Biochemist: What surface does this nanobody cover? The target is a polymerase beta nucleotidyltransferase domain-containing protein from Bacillota, possibly just one domain of it.

The target sequence is: MKETGIKKDVVKEICALAKRNEVEKVILFGSRARGDYGRASDIDLAVCGGNTARFALDVDEETSTPLKYDVVNLDKDVQDELLQVIAREGKVLYEKI

The starting nanobody is: DVQLVESGGGLVQPGGSLRLSCAASGFTFEIVLMGWFRQAPGKEREFIGAIILRLDLTYYAVSEKGRFTISRDNSKNTLYLQMNSLRPEDTAVYYCAALLEYDYSGSGKSLYYWGQGTLVTVSS

Folding the sequences together gives this model.
């Protein structure tokens, strides 16, 4: 997480919200996964399982950051190019045990 | 060229199990994702699940059932689909698909490569 620019507390909050919504996996992708983010860069998350729509609302509303989230639902039809990005650069933030 | 060969299909009784295999060969680019799809007669192709290879991370379209499990053999470039508690509605042609690292043509078209499919029939 050091190279993502996301505070440890925010990562813990994302994981807690994933658990609450029974999300199975959360993957960080985009500039923050690559390490080339700007100060105001969005937090790009790919998610699967559970109540992904509620999770997307909850991270925007309840996490301790002014940053915006872009949440992609892997359970739905995702463009091939986006899947390649997630596969190439993704970092797993949360996986349900 | 990437070639995907599915095997392991056949006739099975309701409640039975099958393990499908997909062997990948002939690729010149890294495969980044492999997945399983199925198509029953007269229906649209249905996504079952996939693995993102670099992350060793599986995900499934129908998570609440838990009847199907995706796994792989790293040494053989082989993807498996373990199907348990089979029902007549699982009767379909099952396809393996692979997504390559990039579209080197720059066209933006789908980069999935597909096998020819293996038939699974669940019937008494």
């Amino acid at each position: 997480m050091k190279e993502t620019g996301i505070k440890k507390d925010v990562v813990k909050e994302i994981c807690a919200l994933a658990k609450r919504n029974e999300v199975e996996k959360v993957i960080l992708f985009g500039s923050r996964a690559r390490g080339d983010y700007g100060r105001a860069s969005d937090i790009d998350l790919a998610v699967c399982g559970g109540n992904t729509a509620r999770f997307a609302l909850d991270v925007d509303e309840e996490t301790s950051t002014p940053l915006k989230y872009d949440v992609v639902n892997l359970d739905k039809d995702v463009q091939d190019e986006l899947l390649q990005v997630i596969a190439r650069e993704g970092k797993v933030l949360y996986e349900k045990i | 060229d990437v070639q995907l060969v599915e095997s392991g299909g056949g006739l099975v009784q309701p409640g039975g199990s099958l393990r499908l295999s997909c062997a990948a060969s002939g690729f010149t680019f890294e495969i980044v994702l492999m997945g399983w799809f199925r198509q029953a007669p007269g229906k649209e192709r249905e996504f079952i699940g996939a693995i993102i290879l670099r992350l060793d991370l599986t995900y499934y379209a129908v998570s609440e059932k838990g009847r199907f499990t995706i796994s792989r053999d790293n040494s053989k470039n082989t993807l498996y689909l373990q199907m348990n508690s089979l029902r007549p509605e699982d009767t379909a042609v099952y396809y393996c698909a692979a997504l390559l690292e990039y579209d080197y043509s720059g066209s933006g078209k789908s980069l999935y490569y597909w096998g020819q499919g293996t038939l699974v029939t669940v019937s008494s």

Structural biologist: It covers a helical stretch from target Asp80 to Glu89, the loop before it, and neighbouring strands bearing Lys25 and Ile27. The nanobody's CDR1 and CDR3 meet the helix, while CDR2 also reaches the strands and loop. Numbering is sequential along each chain and follows no antibody scheme. All structures and outcomes here are computed predictions, plausible but untested by experiment.

Biochemist: How does the first candidate, I52E, fare?

Structural biologist: It is far inferior by the score. In CDR2, Ile52 rests against target Ala87, whereas with glutamate the nanobody has no reliable placement. Burying a charge against that nonpolar side chain is probably costly.

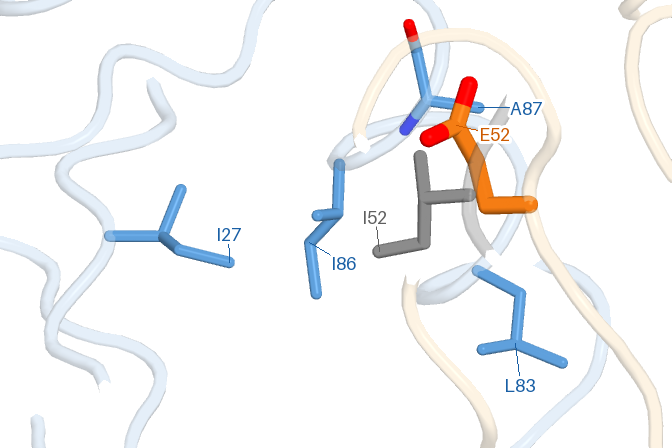
I52E is shown with the old side chain in gray, the new one in orange, and target Ile27, Leu83, Ile86 and Ala87 in blue. Only one of the repeated predictions is pictured each time, with dashes for its possible hydrogen bonds; a bond that most other predictions lack is treated as absent in the text.

Biochemist: What about R54V together with L111D?

Structural biologist: That pair is also far inferior by the score. Arg54 in CDR2 hydrogen-bonds to the backbone of target Ala87, Arg88 and Gly90, while Leu111 in CDR3 only grazes target Gln84. No convincing complex emerges after the changes. Losing the arginine's bonds is a plausible cause, but the two effects cannot be separated.

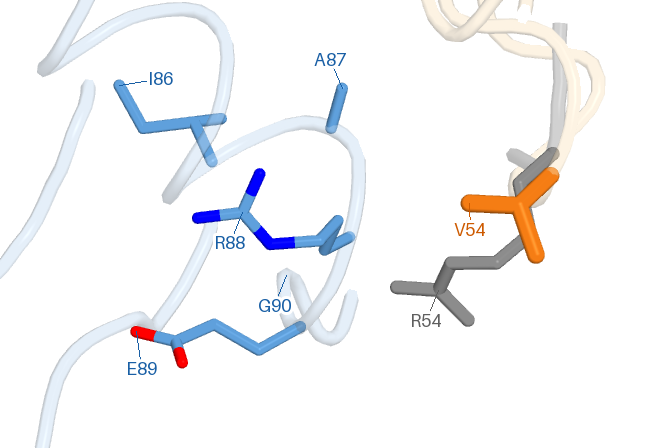
R54V is shown beside target Ile86 through Gly90.

Biochemist: And L55W?

Structural biologist: By the score, it is inferior. Leu55 in CDR2 lies against target Ile27 and Gly90, and tryptophan leaves the binding geometry uncertain. Its large ring system may not fit so close to the strands.

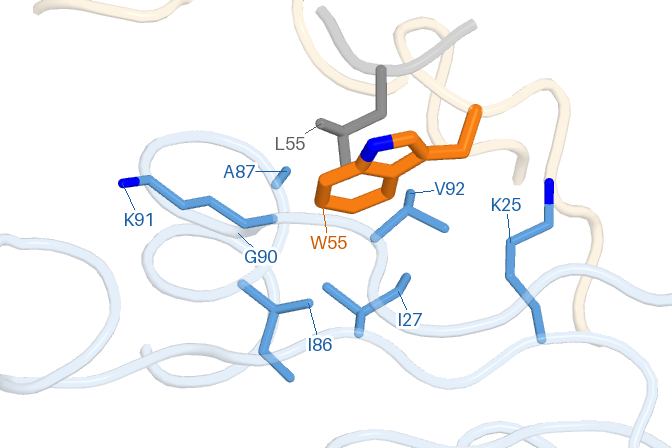
L55W appears with target residues including Lys25, Ile27, Gly90 and Val92.

Biochemist: What happens with R54N and L57P?

Structural biologist: The candidate is far inferior by the score and has no dependable pose. In CDR2, it replaces both the arginine that bonds to the target backbone and the leucine that touches target Lys25 and Ile27. Asparagine may be too short, and proline may distort the loop; either could be responsible.

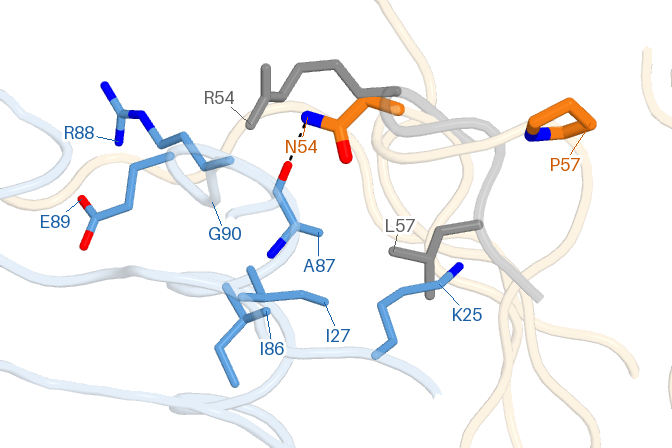
R54N and L57P appear with target Lys25, Ile27 and Ile86 through Gly90.

Biochemist: How about L33K with S110T?

Structural biologist: Far inferior by the score, so the starting design remains the parent sequence. Leu33 in CDR1 contacts target Leu83, and Ser110 in CDR3 touches and hydrogen-bonds to target Asp80. The altered nanobody cannot be placed with confidence. A charge beside target Leu83 looks unfavorable, although this pair does not isolate it.

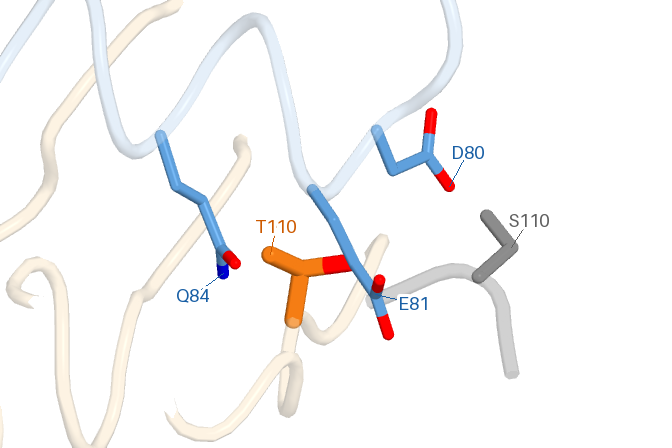
S110T is laid onto the earlier design's pose, near target Asp80, Glu81 and Gln84.

Biochemist: What does L100F do?

Structural biologist: It is superior by the score and becomes the parent sequence. In CDR3, the backbone of Leu100 hydrogen-bonds to target Gln84, whereas that of Phe100 bonds to target Arg88. The ring has no evident packing partner on the target, so it may help indirectly, by altering how the loop sits.

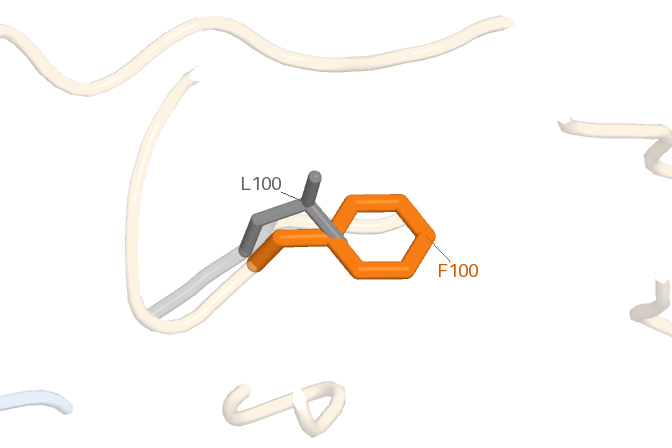
L100F is shown with the old binder laid onto the new pose.

Biochemist: And F100E at that same position?

Structural biologist: That is inferior by the score, so Phe100 stays. Its backbone bond to target Arg88 gives way to no persistent contact, and binder Leu33 loses touch with target Leu83. Glutamate could make the same backbone bond in principle, which again suggests that the side chain influences loop shape.

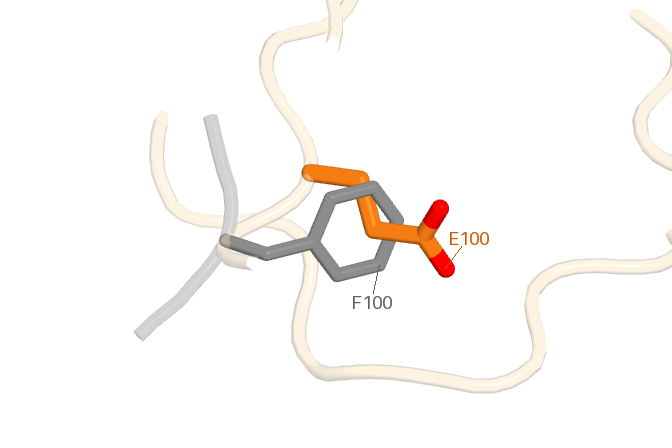
F100E is shown with no target residue close enough to draw.

Biochemist: What comes of R54D?

Structural biologist: By the score, it is far inferior. Arg54 bonds to the backbone of target Ala87, Arg88 and Gly90, and aspartate yields no trustworthy pose. This single change shows that the position matters in its own right. Arginine probably suits the carbonyl oxygens exposed at the helix end, to which a short carboxylate cannot donate hydrogen bonds.

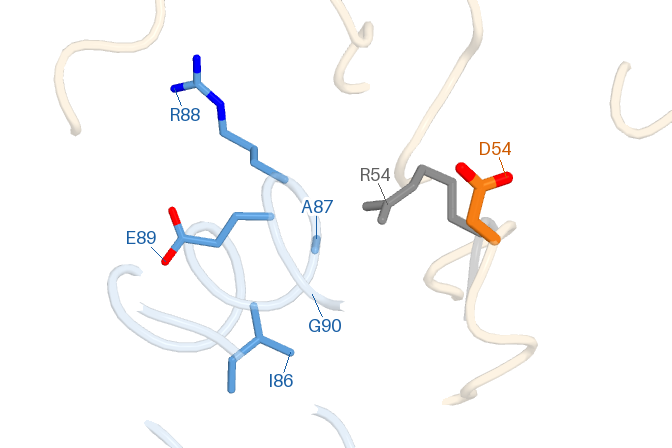
R54D is drawn alongside target Ile86 through Gly90.

Biochemist: How does D56Q compare?

Structural biologist: It is inferior by the score. Asp56 in CDR2 makes a backbone hydrogen bond to target Lys25 but sits near the like charge of target Glu95. Glutamine removes that charge yet holds no steady contact, although binder Ser110 gains a bond to target Gln84. Aspartate's support for the local geometry may outweigh the repulsion.

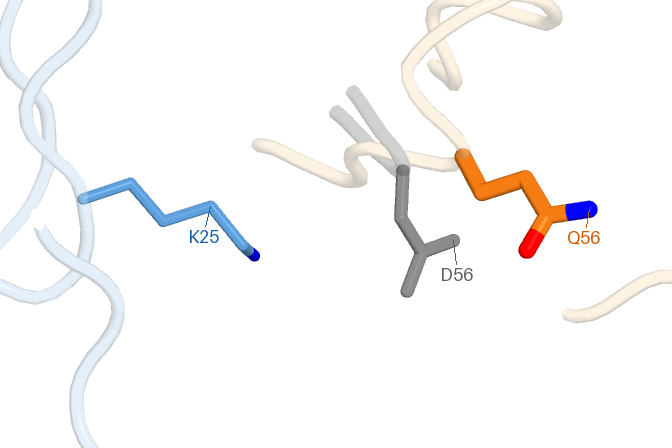
D56Q is shown next to target Lys25.

Biochemist: And if L55M accompanies D56Q?

Structural biologist: Then the candidate is far inferior by the score. In the parent sequence, both positions bond through their backbones to target Lys25, and Leu55 touches target Ile27; the new pair gives no reliable arrangement. The drop exceeds that of D56Q alone, so the long, flexible methionine seems to add harm in this combination.

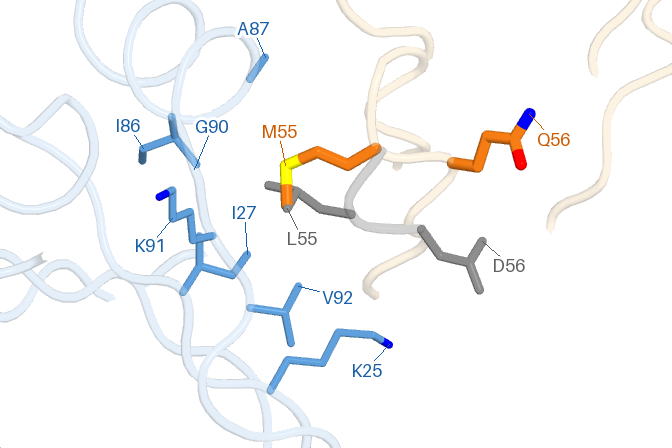
L55M and D56Q appear with target residues including Lys25, Ile27, Gly90 and Val92.

Biochemist: What about L99E with S110D?

Structural biologist: These CDR3 changes are far inferior by the score. Leu99 lies against target Gln84 and Arg88, while Ser110 has no stable contact in this parent sequence. With both acids, the pose is unresolved. Lost leucine packing could explain that, though this candidate alone cannot establish it.

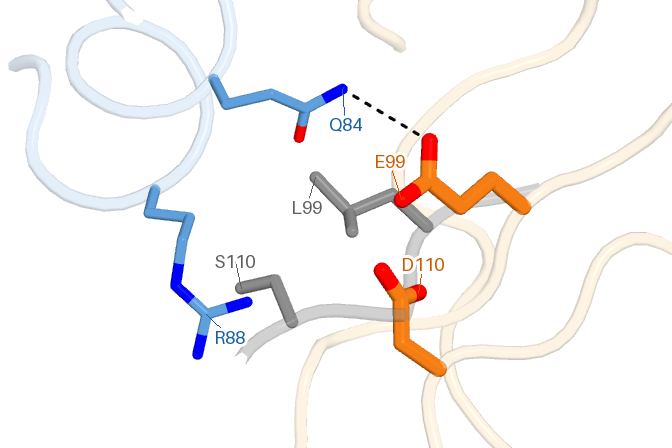
L99E and S110D are shown with target Gln84 and Arg88.

Biochemist: How does L55V fare?

Structural biologist: It is far superior by the score and is carried forward. Val55 keeps leucine's backbone bond to target Lys25 and its contact with Ile27, and adds packing against target Gly90, Lys91 and Val92. Elsewhere, framework Phe47 now meets target Leu83, binder Ile52 meets target Ile86, and binder Arg54 leans on target Arg88 while losing its bond to Gly90. The compact, branched valine probably lets the surfaces settle closer than longer side chains do.

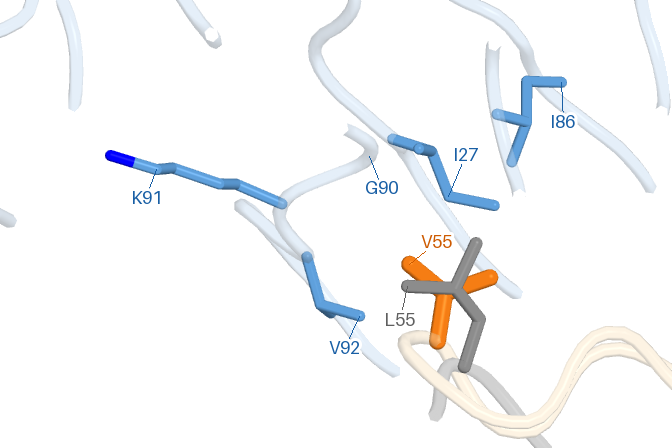
L55V is shown among target Ile27, Ile86, Gly90, Lys91 and Val92.

Biochemist: What do I52L and Y102E do together?

Structural biologist: The pair is superior by the score, and both enter the parent sequence. Leu52 covers target Leu83, Ile86 and Ala87, just as isoleucine does. In CDR3, Tyr102 has no lasting contact, while Glu102 brushes target Arg88, perhaps with some charge attraction. Binder Arg54 loses its bond to target Ala87 and its packing against Glu89 and Gly90. The contacts do not clearly explain the gain, and neither change can take sole credit.

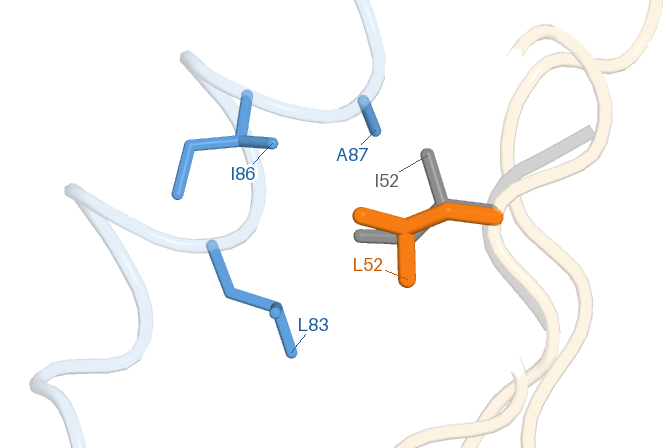
I52L appears beside target Leu83, Ile86 and Ala87.

Biochemist: What about S110D by itself?

Structural biologist: It is about level by the score and is not kept. Ser110 now hydrogen-bonds to target Gln84, and aspartate makes no regular contact, so that bond seems dispensable. This points toward L99E as the trouble in the earlier pair, although the parent sequence differs.

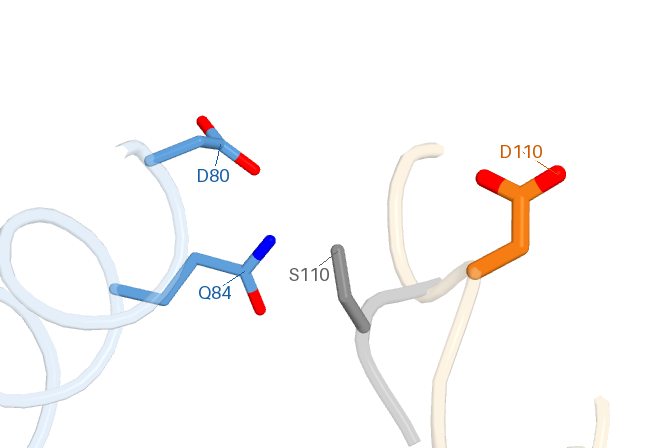
S110D is drawn with target Asp80 and Gln84.

Biochemist: And L111E?

Structural biologist: The score is essentially unchanged, and the parent sequence stands. Leu111 skims target Gln84, and glutamate only skims target Arg88. Such a peripheral position probably contributes little with either side chain.

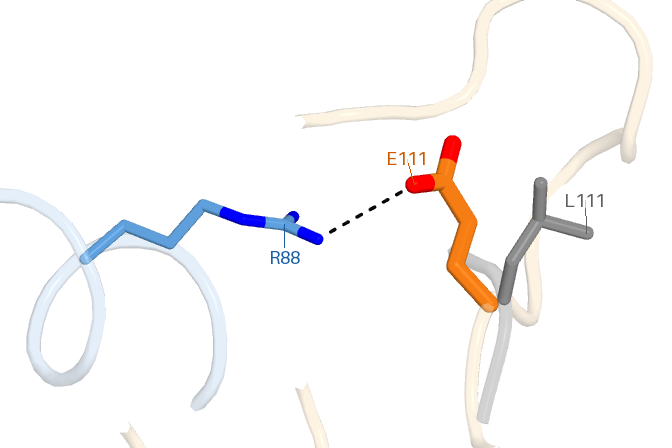
L111E is shown near target Arg88.

Biochemist: What is the result of Y112K?

Structural biologist: It is inferior by the score. Tyr112 in CDR3 hydrogen-bonds to target Asp80 and rests against Asp80 and Gln84, whereas lysine finds no steady partner despite the nearby acid. Binder Leu57 gains contact with target Leu74, and binder Asp103 gains a backbone bond to target Arg88, but binder Leu33 parts from target Leu83. A ring with a hydroxyl apparently serves better here than an opposite charge.

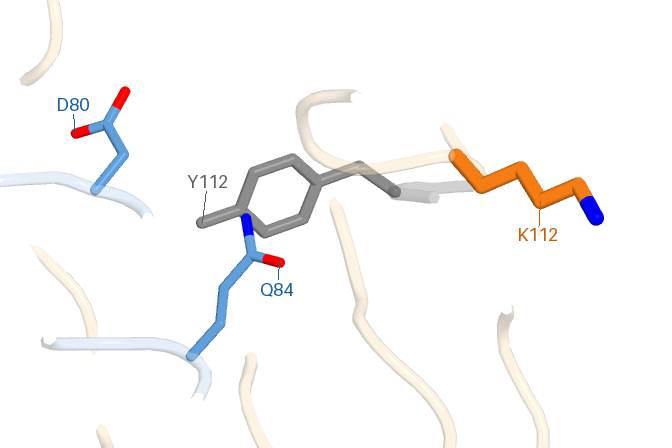
Y112K appears with target Asp80 and Gln84.

Biochemist: How about Y59W?

Structural biologist: By the score, that candidate is far inferior. Tyr59 in CDR2 nestles against target Leu74, Val78 and Leu83 and hydrogen-bonds to the backbone of target Lys76 and Val78. Tryptophan gives no credible pose, probably because it is bulkier and lacks the hydroxyl.

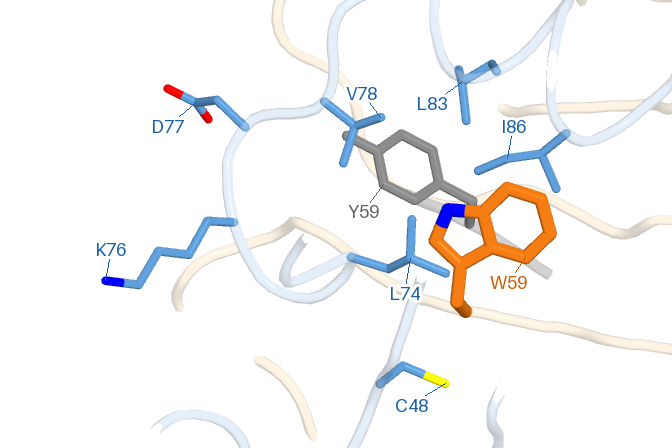
Y59W is shown with target residues including Leu74, Lys76, Val78 and Leu83.

Biochemist: And S110W?

Structural biologist: It is far inferior by the score. Serine's bond to target Gln84 is exchanged for tryptophan packing against target Arg88. Binder Arg54 regains contacts with target Ala87 and Glu89, and binder Leu57 reaches target Leu74. However, binder Leu33 loses target Leu83, framework Lys65 loses its bond to the backbone of target Asp75, and binder Phe100 loses its bond to target Arg88. The bulky ring seems to shift the wider interface.

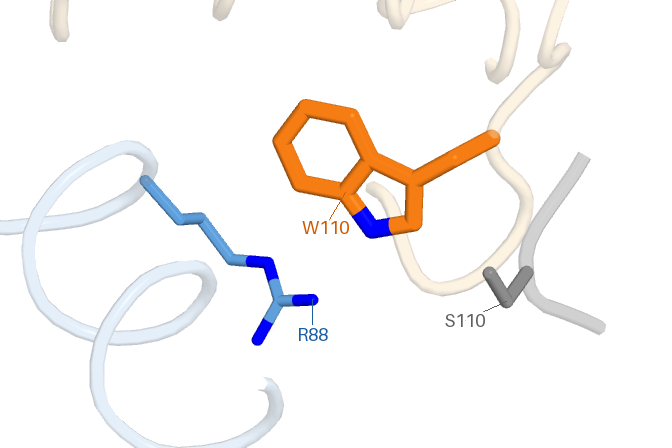
S110W is shown near target Arg88, with the old binder laid onto the new pose.

Biochemist: Which design is best overall?

Structural biologist: The one carrying I52L, L55V, L100F and Y102E. It is far superior to the start by the score, and its interface is predicted with confidence.

Its sequence is: DVQLVESGGGLVQPGGSLRLSCAASGFTFEIVLMGWFRQAPGKEREFIGAILLRVDLTYYAVSEKGRFTISRDNSKNTLYLQMNSLRPEDTAVYYCAALFEEDYSGSGKSLYYWGQGTLVTVSS

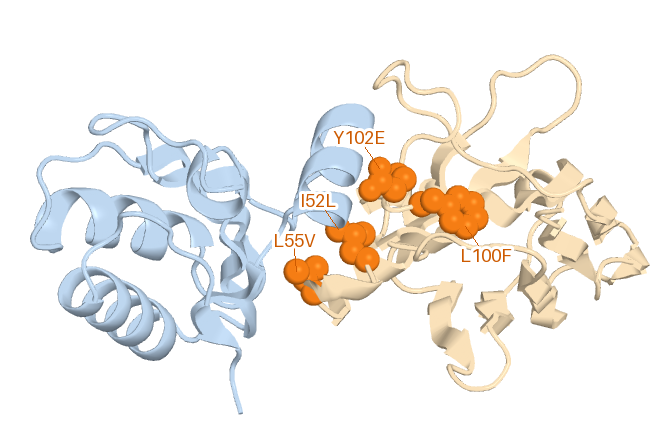
The final complex has the target in pale blue, the binder in pale orange, and side chains that differ from the start as orange spheres.

Biochemist: So what does this target want from a binder?

Structural biologist: The predictions favor well-fitted nonpolar side chains over target Leu83, Ile86 and Ala87, supplied by binder Val32, Leu33, Phe47 and Leu52, and a compact valine at binder position 55 against the strands. Around these, they favor hydrogen bonds to the target backbone, from Arg54 at the helix end and Tyr59 in the preceding loop, with binder Asp56 retained beside target Lys25.

In CDR3, they favor Leu99 against target Gln84 and Arg88, Tyr112 against target Asp80, and phenylalanine at 100, possibly for loop shape. Binder Leu52 and Glu102 are supported as an improvement only together.

Binder positions 110 and 111 each tolerate an acid without benefit. The predictions argue against acids at 52, 54, 100 and probably 99, lysine at 112, and tryptophan at 55, 59 or 110. On this surface, close fit and well-placed hydrogen bonds are expected to matter more than added bulk or charge.